The target is riboflavin kinase from the Nitrospinae/Tectomicrobia group, and the binder is a 72-residue minibinder.

Target sequence: MTGLQYSEDKDILTGLTLYGKIVSGLGEGKVFTELPWAKEQFLNKVGINPYPGTLNLKLENPLALEGLQKLKSRPGIVIAPDNPAFCQGICYKIMIQGSIPGAIVIPLVPEYPADKLEIIAPYNLKERLKVQDGDEITVVVISHH

Starting binder sequence: SKEERDRNEVVEFAKRVVREIYKEYKEGKISFEEYKEKVFELAVRIPIWILGGSEQGKIAKEALIAYFESLN

Structure prediction before any mutation:
């Protein structure tokens, strides 16, 4: 009981479940995921060779929005280019729809939408999961070991 | 400079996305106004979300808008 009893705070994000509807982006995620430095760091730091682009989710449920704020309050995997003009990003490893490993990617920029969640995976997720805009996707945060 | 080369690389990837939107317009899937709105919104997002709103980001925005004009 001597100060080591609070180990339950470890991995507070593991098992965190987020839900959102698929929405179309403008292709900005495709630009980001194709940059050589970003691809290298996704592979080396997160273990994902991303299919070009991001799957964009809009979170509408208040519990999902609270979960996203909880996620953002905790450390993640830093994606940091060697060029200081480029924005940094934070990644969190997830399981998509219970079967596909992927990652959440959050750019560290002002005014990034509070209800937006971008996902990378090694597959074209719409084709692999047979989903389309408006369909709901569930992701569960997994350990960063 | 390295900064200019890195910005140019971002612009060239972004031009590929602009061409995809242009193709949708030419195929009749979206109106000219929808096409213009999407490209101009992209031209704002790339500088802010990838290049941090820097001077290089401003140059990238101008380059993408000029590219749009060259297509139309």
């Amino acid at each position: 009981m001597t100060g080591l009893q609070y180990s339950e705070d470890k991995d507070i994000l593991t098992g965190l479940t987020l839900y959102g509807k698929i929405v179309s982006g403008l292709g900005e995620g495709k630009v980001f995921t194709e940059l050589p430095w970003a691809k290298e760091q996704f592979l080396n730091k997160v273990g994902i060779n991303p299919y070009p682009g991001t799957l964009n989710l809009k979170l509408e449920n208040p519990l999902a929005l609270e979960g996203l704020q909880k996620l953002k309050s905790r450390p993640g995997i830093v994606i940091a280019p060697d060029n200081p003009a480029f924005c940094q990003g934070i990644c969190y490893k997830i399981m998509i729809q219970g079967s596909i490993p992927g990652a959440i990617v959050i750019p560290l920029v002002p005014e990034y939408p509070a209800d937006k969640l971008e996902i990378i995976a090694p597959y074209n997720l719409k084709e692999r999961l047979k989903v389309q805009d408006g369909d709901e996707i569930t992701v569960v945060v997994i350990s960063h070991h | 400079s390295k900064e200019e080369r890195d910005r140019n690389e971002v612009v060239e990837f972004a031009k590929r996305v602009v061409r995809e939107i242009y193709k949708e317009y030419k195929e009749g899937k979206i109106s000219f106004e929808e096409y213009k709105e999407k490209v101009f919104e992209l031209a704002v997002r790339i500088p802010i979300w990838i290049l941090g709103g820097s001077e290089q980001g401003k140059i990238a925005k101008e380059a993408l808008i000029a590219y749009f004009e060259s297509l139309n």

Every structure discussed here is a computed model, and every binding outcome was judged from such models, not measured.

## Design 1: K to D at position 2

K2 sat near the start of the binder's helix 1, where it formed a salt bridge with the target's D82. The substitution replaced a positive side chain with a negative one. It was through K to D at position 2 that the binder was modified, and its predicted affinity for the target fell. The starting design stayed the incumbent. D2 had no reliably modelled contact. The likely reason is charge: an acid facing D82 would be repelled where lysine was attracted.

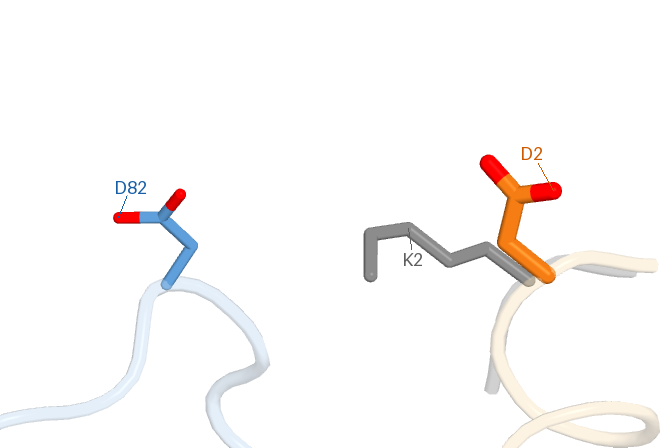
K to D at position 2, with the old side chain in gray, the new one in orange and the target's D82 in blue. Dashes in these pictures mark polar contacts in a single prediction; the discussion ignores those that don't recur across predictions.

## Design 2: E to I at position 3, F to N at position 13

Both positions lie on helix 1. E3 made only marginal contact with the target's N83, while F13 packed against V31, E34 and L35. Relative to the incumbent, the pair of substitutions was predicted to bind better, and both were carried forward. I3 now packed on N83. N13 gave up E34 and L35 but kept V31, adding a side-chain hydrogen bond to that residue's backbone. V17 also gained contact with V31. The new polar contact may have helped, but the two changes came together, so neither can be credited alone.

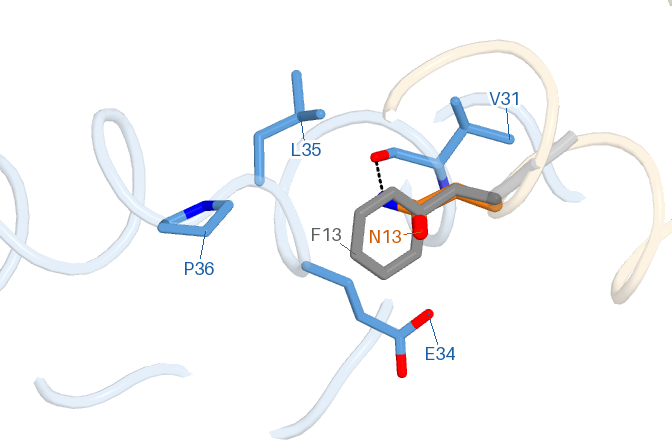
F to N at position 13, shown with the target's V31, E34, L35 and P36.

## Design 3: E to L at position 41

E41, on helix 2, lay against the target's L26. The substitution exchanged a charged side chain for a greasy one of similar length. Think of E to L at position 41 as a neutral edit for predicted binding; it was not carried forward. L41 still packed on L26, though nearby I46 lost its contact with E28. Perhaps the glutamate's carbon chain already covered L26 about as well as leucine could.

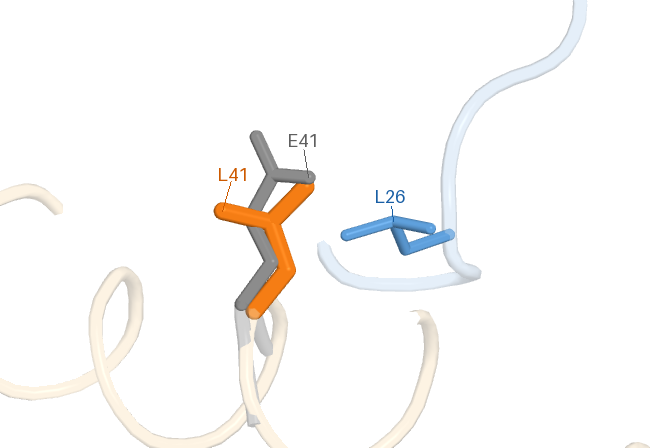
E to L at position 41, shown with the target's L26.

## Design 4: I to L at position 50

I50 sat on helix 2, packing on the target's V31 and F32 and pairing through its backbone with C87. Leucine has the same size and greasiness but branches differently. I to L at position 50 on the target: a probable impairment of predicted binding, and the incumbent was retained. L50 still packed on V31 and F32, but the backbone hydrogen bond with C87 was gone. Since polarity and size hardly changed, side-chain shape may be what mattered.

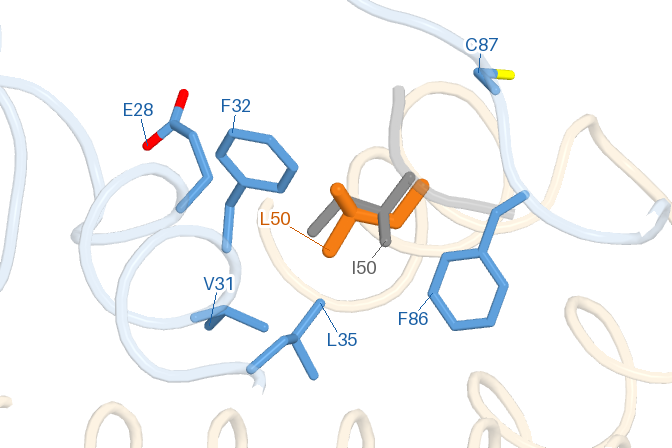
I to L at position 50, shown with the target's E28, V31, F32, L35, F86 and C87.

## Design 5: E to D at position 20

E20, on helix 1, held a salt bridge with the target's K30. Aspartate carries the same charge on a shorter side chain. Mutation, E to D at position 20; predicted binding call, unchanged relative to the incumbent, which kept its glutamate. D20 formed the same salt bridge, so the negative charge probably counted for more than the extra length.

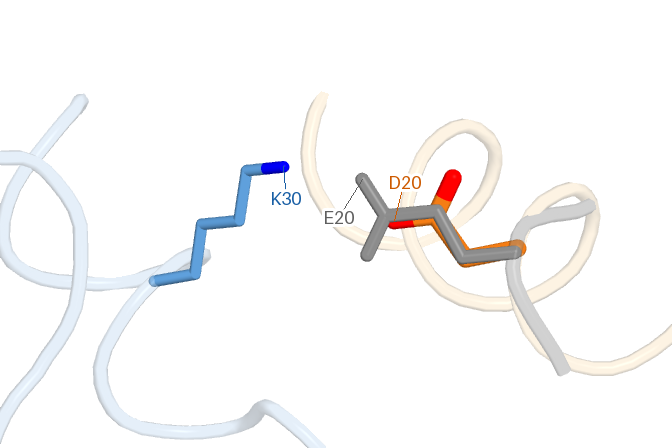
E to D at position 20, shown with the target's K30.

## Design 6: L to A at position 42

L42, on helix 2, packed on the target's L26 and E28. Alanine is also nonpolar but much smaller. Predicted binding verdict, L to A at position 42 in the binder: worsened, and by a large margin. The substitution was dropped. A42 had no dependable contact in the model, which suggests that its short side chain left too little surface to cover L26.

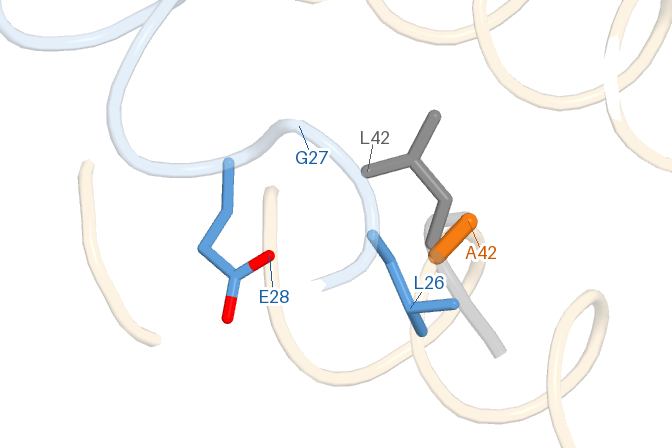
L to A at position 42, shown with the target's L26, G27 and E28.

## Design 7: L to E at position 42

The same leucine, still packed on L26 and E28 in the incumbent, was exchanged here for a glutamate, which has reach but also a negative charge. It was through L to E at position 42 that the binder was modified, and its predicted affinity for the target fell steeply. The leucine stayed. E42 had no well-defined contact either. A charge suits neither greasy L26 nor the like-charged E28, which probably explains the loss.

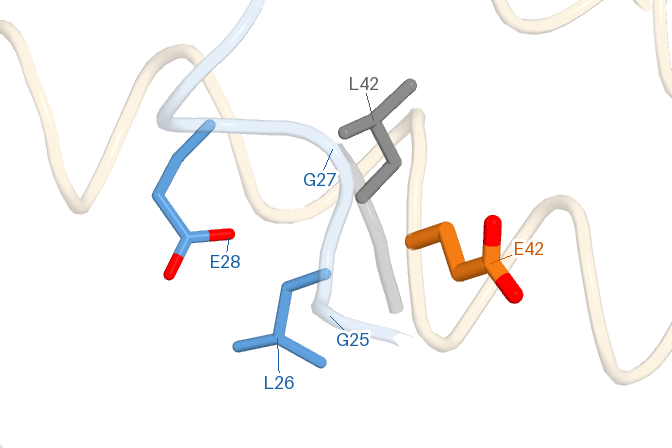
L to E at position 42, shown with the target's G25, L26, G27 and E28.

## Design 8: V to T at position 17

V17, on helix 1, packed on the target's G27, K30 and V31. Threonine is close to valine in size but carries a hydroxyl group. Relative to the incumbent, V to T at position 17 was predicted to bind far worse, and it was not kept. T17 held on to G27 but lost K30 and V31. With size nearly matched, the added polarity is the likelier culprit.

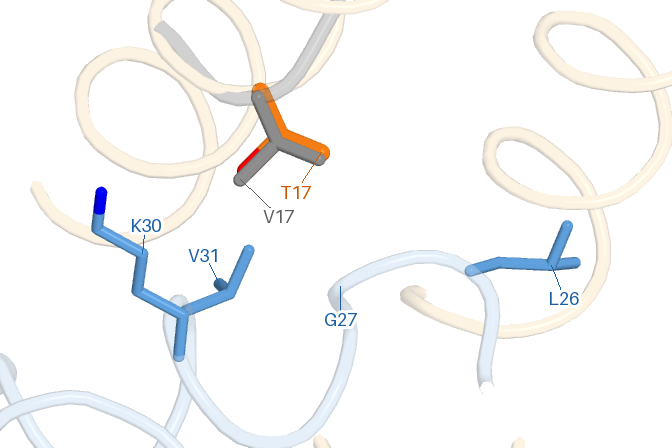
V to T at position 17, shown with the target's L26, G27, K30 and V31.

## Design 9: E to V at position 20, I to F at position 48

E20 on helix 1 bridged to the target's K30, while I48 on helix 2 was only marginally in touch with C87, V109 and E111. Think of this pair of substitutions as a predicted downgrade to binding; neither was carried forward. V20 had no lasting contact, F48 only grazed V109, and V17 lost V31. An uncharged valine cannot form a salt bridge with K30, a plausible cost, but the pairing leaves the share of each change unknown.

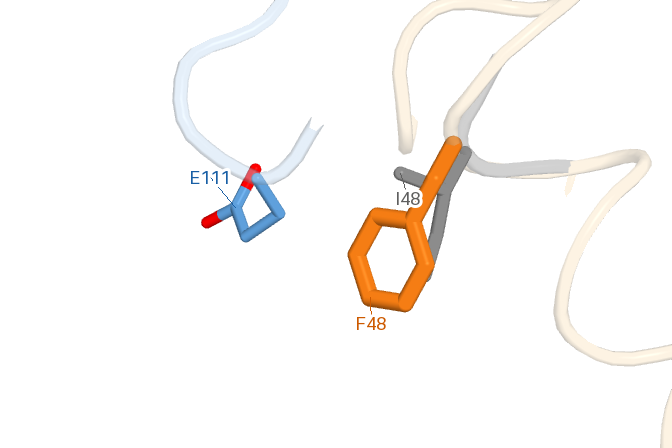
I to F at position 48, shown with the target's E111.

## Design 10: E to F at position 9

E9, on helix 1, packed on the target's P36. Phenylalanine brought a bulky aromatic ring in place of a charged side chain. E to F at position 9 on the target: a probable impairment of predicted binding, and a large one, so the glutamate stayed. F9 kept P36 and added L35. Its neighbors lost more: V10 left L35, N13 lost its hydrogen bond to the backbone of V31, and V17 lost V31. The bulkier ring may have disturbed the contacts around it.

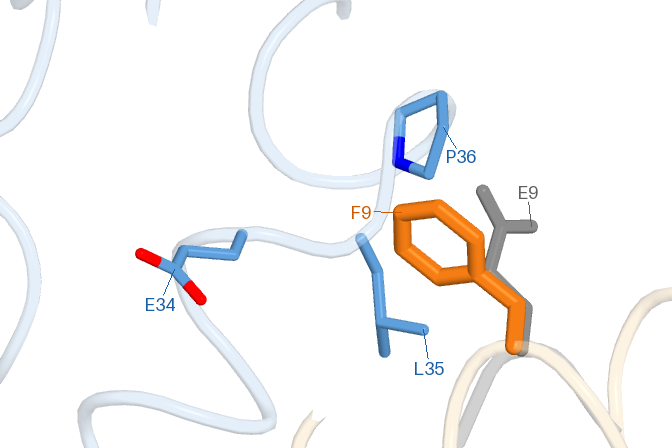
E to F at position 9, shown with the target's E34, L35 and P36.

## Design 11: W to Y at position 49

W49, on helix 2, packed on the target's E28, V109, Y112, P113 and K116. Tyrosine is a smaller aromatic with a hydroxyl group. Mutation, W to Y at position 49; predicted binding call, improved relative to the incumbent. The substitution was carried forward. Y49 packed on V109, E111 and Y112, while I46 lost E28. The count of neighbors fell, so the contacts alone do not explain the gain; a smaller, more polar ring may simply have suited this mixed surface better.

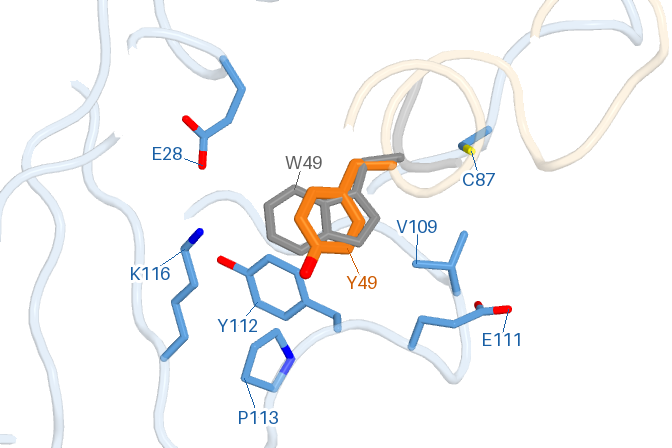
W to Y at position 49, shown with the target's E28, C87, V109, E111, Y112, P113 and K116.

## Design 12: K to E at position 23

K23, toward the end of helix 1, had no stable contact with the target. The substitution reversed its charge. Predicted binding verdict, K to E at position 23 in the binder: steady. The incumbent kept its lysine. E23 had no stable contact either, consistent with a position too remote for its charge to matter much.

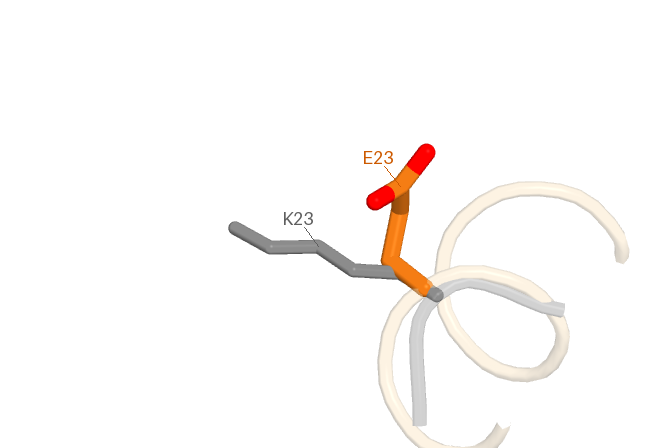
K to E at position 23, with no target residue close enough to be drawn.

## Design 13: F to Y at position 40

F40, on helix 2, also lacked a stable target contact. Tyrosine kept the aromatic ring and added a hydroxyl. It was through F to Y at position 40 that the binder was modified, and its predicted affinity for the target held steady. The phenylalanine was retained. Y40 touched nothing on the target consistently. The salt bridge between K2 and D82 disappeared from this model, with no apparent penalty.

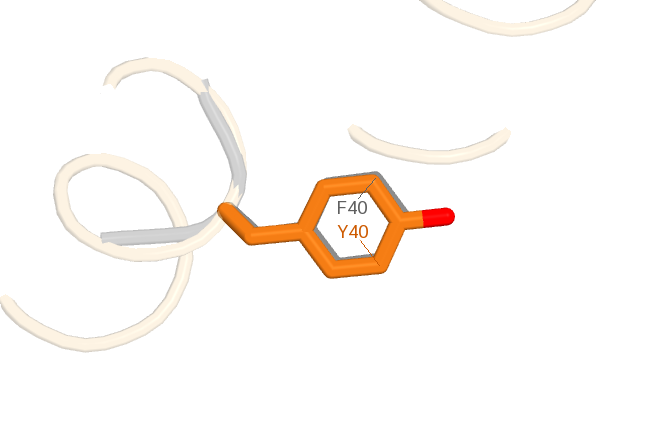
F to Y at position 40, with no target residue close enough to be drawn.

## Design 14: I to R at position 50

In the incumbent, I50 packed on the target's V31, F32 and F86 and shared a backbone hydrogen bond with C87. Arginine is longer and positively charged. Relative to the incumbent, I to R at position 50 was predicted to bind far worse, and the isoleucine stayed. R50 kept only F32, and the bond with C87 was lost. E9 gained L35, but R45, Y49 and L51 each lost a packing contact. Placing a charge among greasy residues is the likely problem.

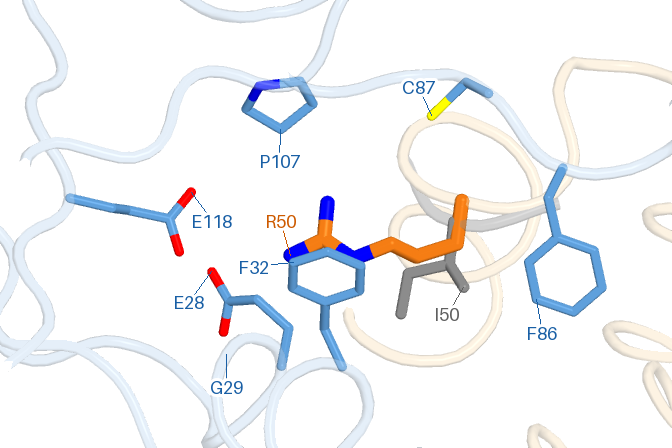
I to R at position 50, shown with the target's E28, G29, F32, F86, C87, P107 and E118.

## Design 15: K to T at position 2

K2 again formed its salt bridge with D82 in the incumbent. Threonine is shorter, polar and uncharged. Think of K to T at position 2 as a neutral edit for predicted binding; it was not carried forward. T2 had no stable contact. Losing the salt bridge therefore seemed to cost little, whereas the aspartate tried earlier also introduced a like charge.

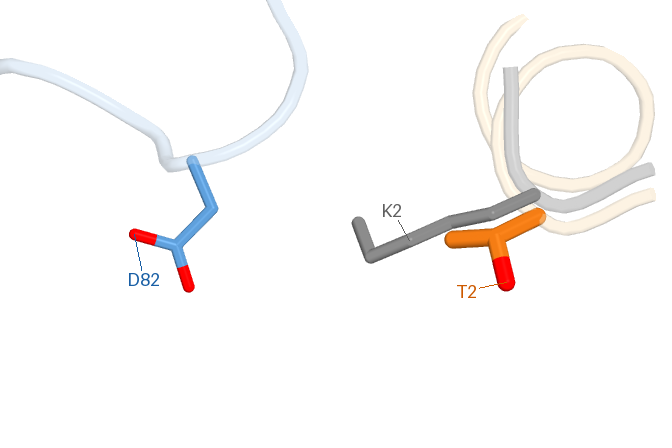
K to T at position 2, shown with the target's D82.

## Design 16: P to A at position 47

P47 lay within helix 2 and had no stable contact with the target. Alanine is small and nonpolar. P to A at position 47 on the target: a probable improvement in predicted binding, and the substitution was carried forward. A47 made no stable contact itself. Elsewhere, L42 packed on L26, and the side chain of S54 formed a hydrogen bond to the backbone of A85; K2 lost D82, and Y49 lost V109 and E111. Any benefit was probably indirect, since alanine suits a helix better than proline does.

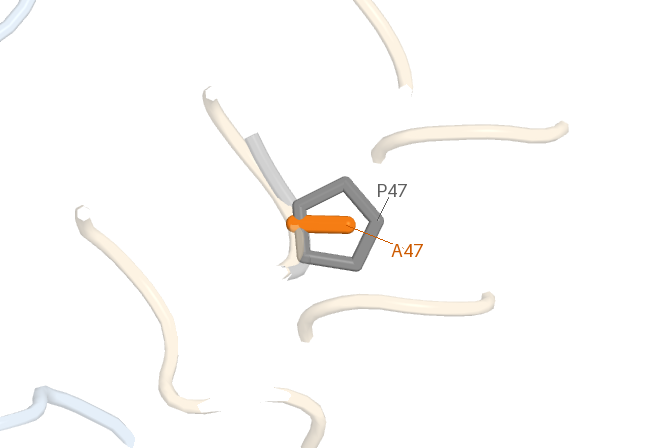
P to A at position 47, with no target residue close enough to be drawn.

## The final design

The last incumbent was the overall best, predicted to bind far better than the starting design. It carries E to I at position 3, F to N at 13, P to A at 47 and W to Y at 49.

Final binder sequence: SKIERDRNEVVENAKRVVREIYKEYKEGKISFEEYKEKVFELAVRIAIYILGGSEQGKIAKEALIAYFESLN

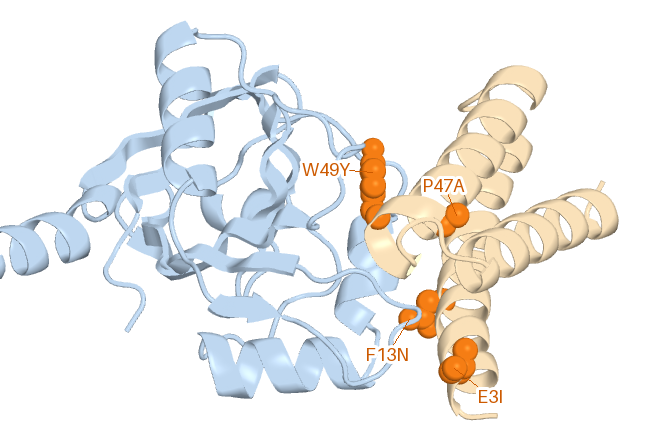
The whole final complex, with the target in pale blue, the binder in pale orange and the side chains that differ from the start as orange spheres.

## What this target wants from a binder

The predictions favor a greasy core on the binder. Position 42 wants leucine against L26 and E28, since both a smaller and a charged side chain were predicted to be far worse. Position 50 wants isoleucine near V31, F32 and F86; leucine was predicted to be worse and arginine far worse. Position 17 favors valine over threonine.

Around that core, charge and size need matching. Position 20 favors an acid facing K30, with either length accepted, though the evidence against valine is clouded by its partner substitution. Position 9 favors glutamate over a bulky phenylalanine. Position 2 tolerates a neutral residue, but an acid near D82 is best avoided. Position 49 favors tyrosine over tryptophan, and position 41 accepts glutamate or leucine.

Asparagine at 13 and isoleucine at 3 are favored only as a pair. Positions 23 and 40 tolerated the changes tried, yet position 47 shows that a residue without target contact can still matter in the predictions: there, within a helix, alanine was favored over proline.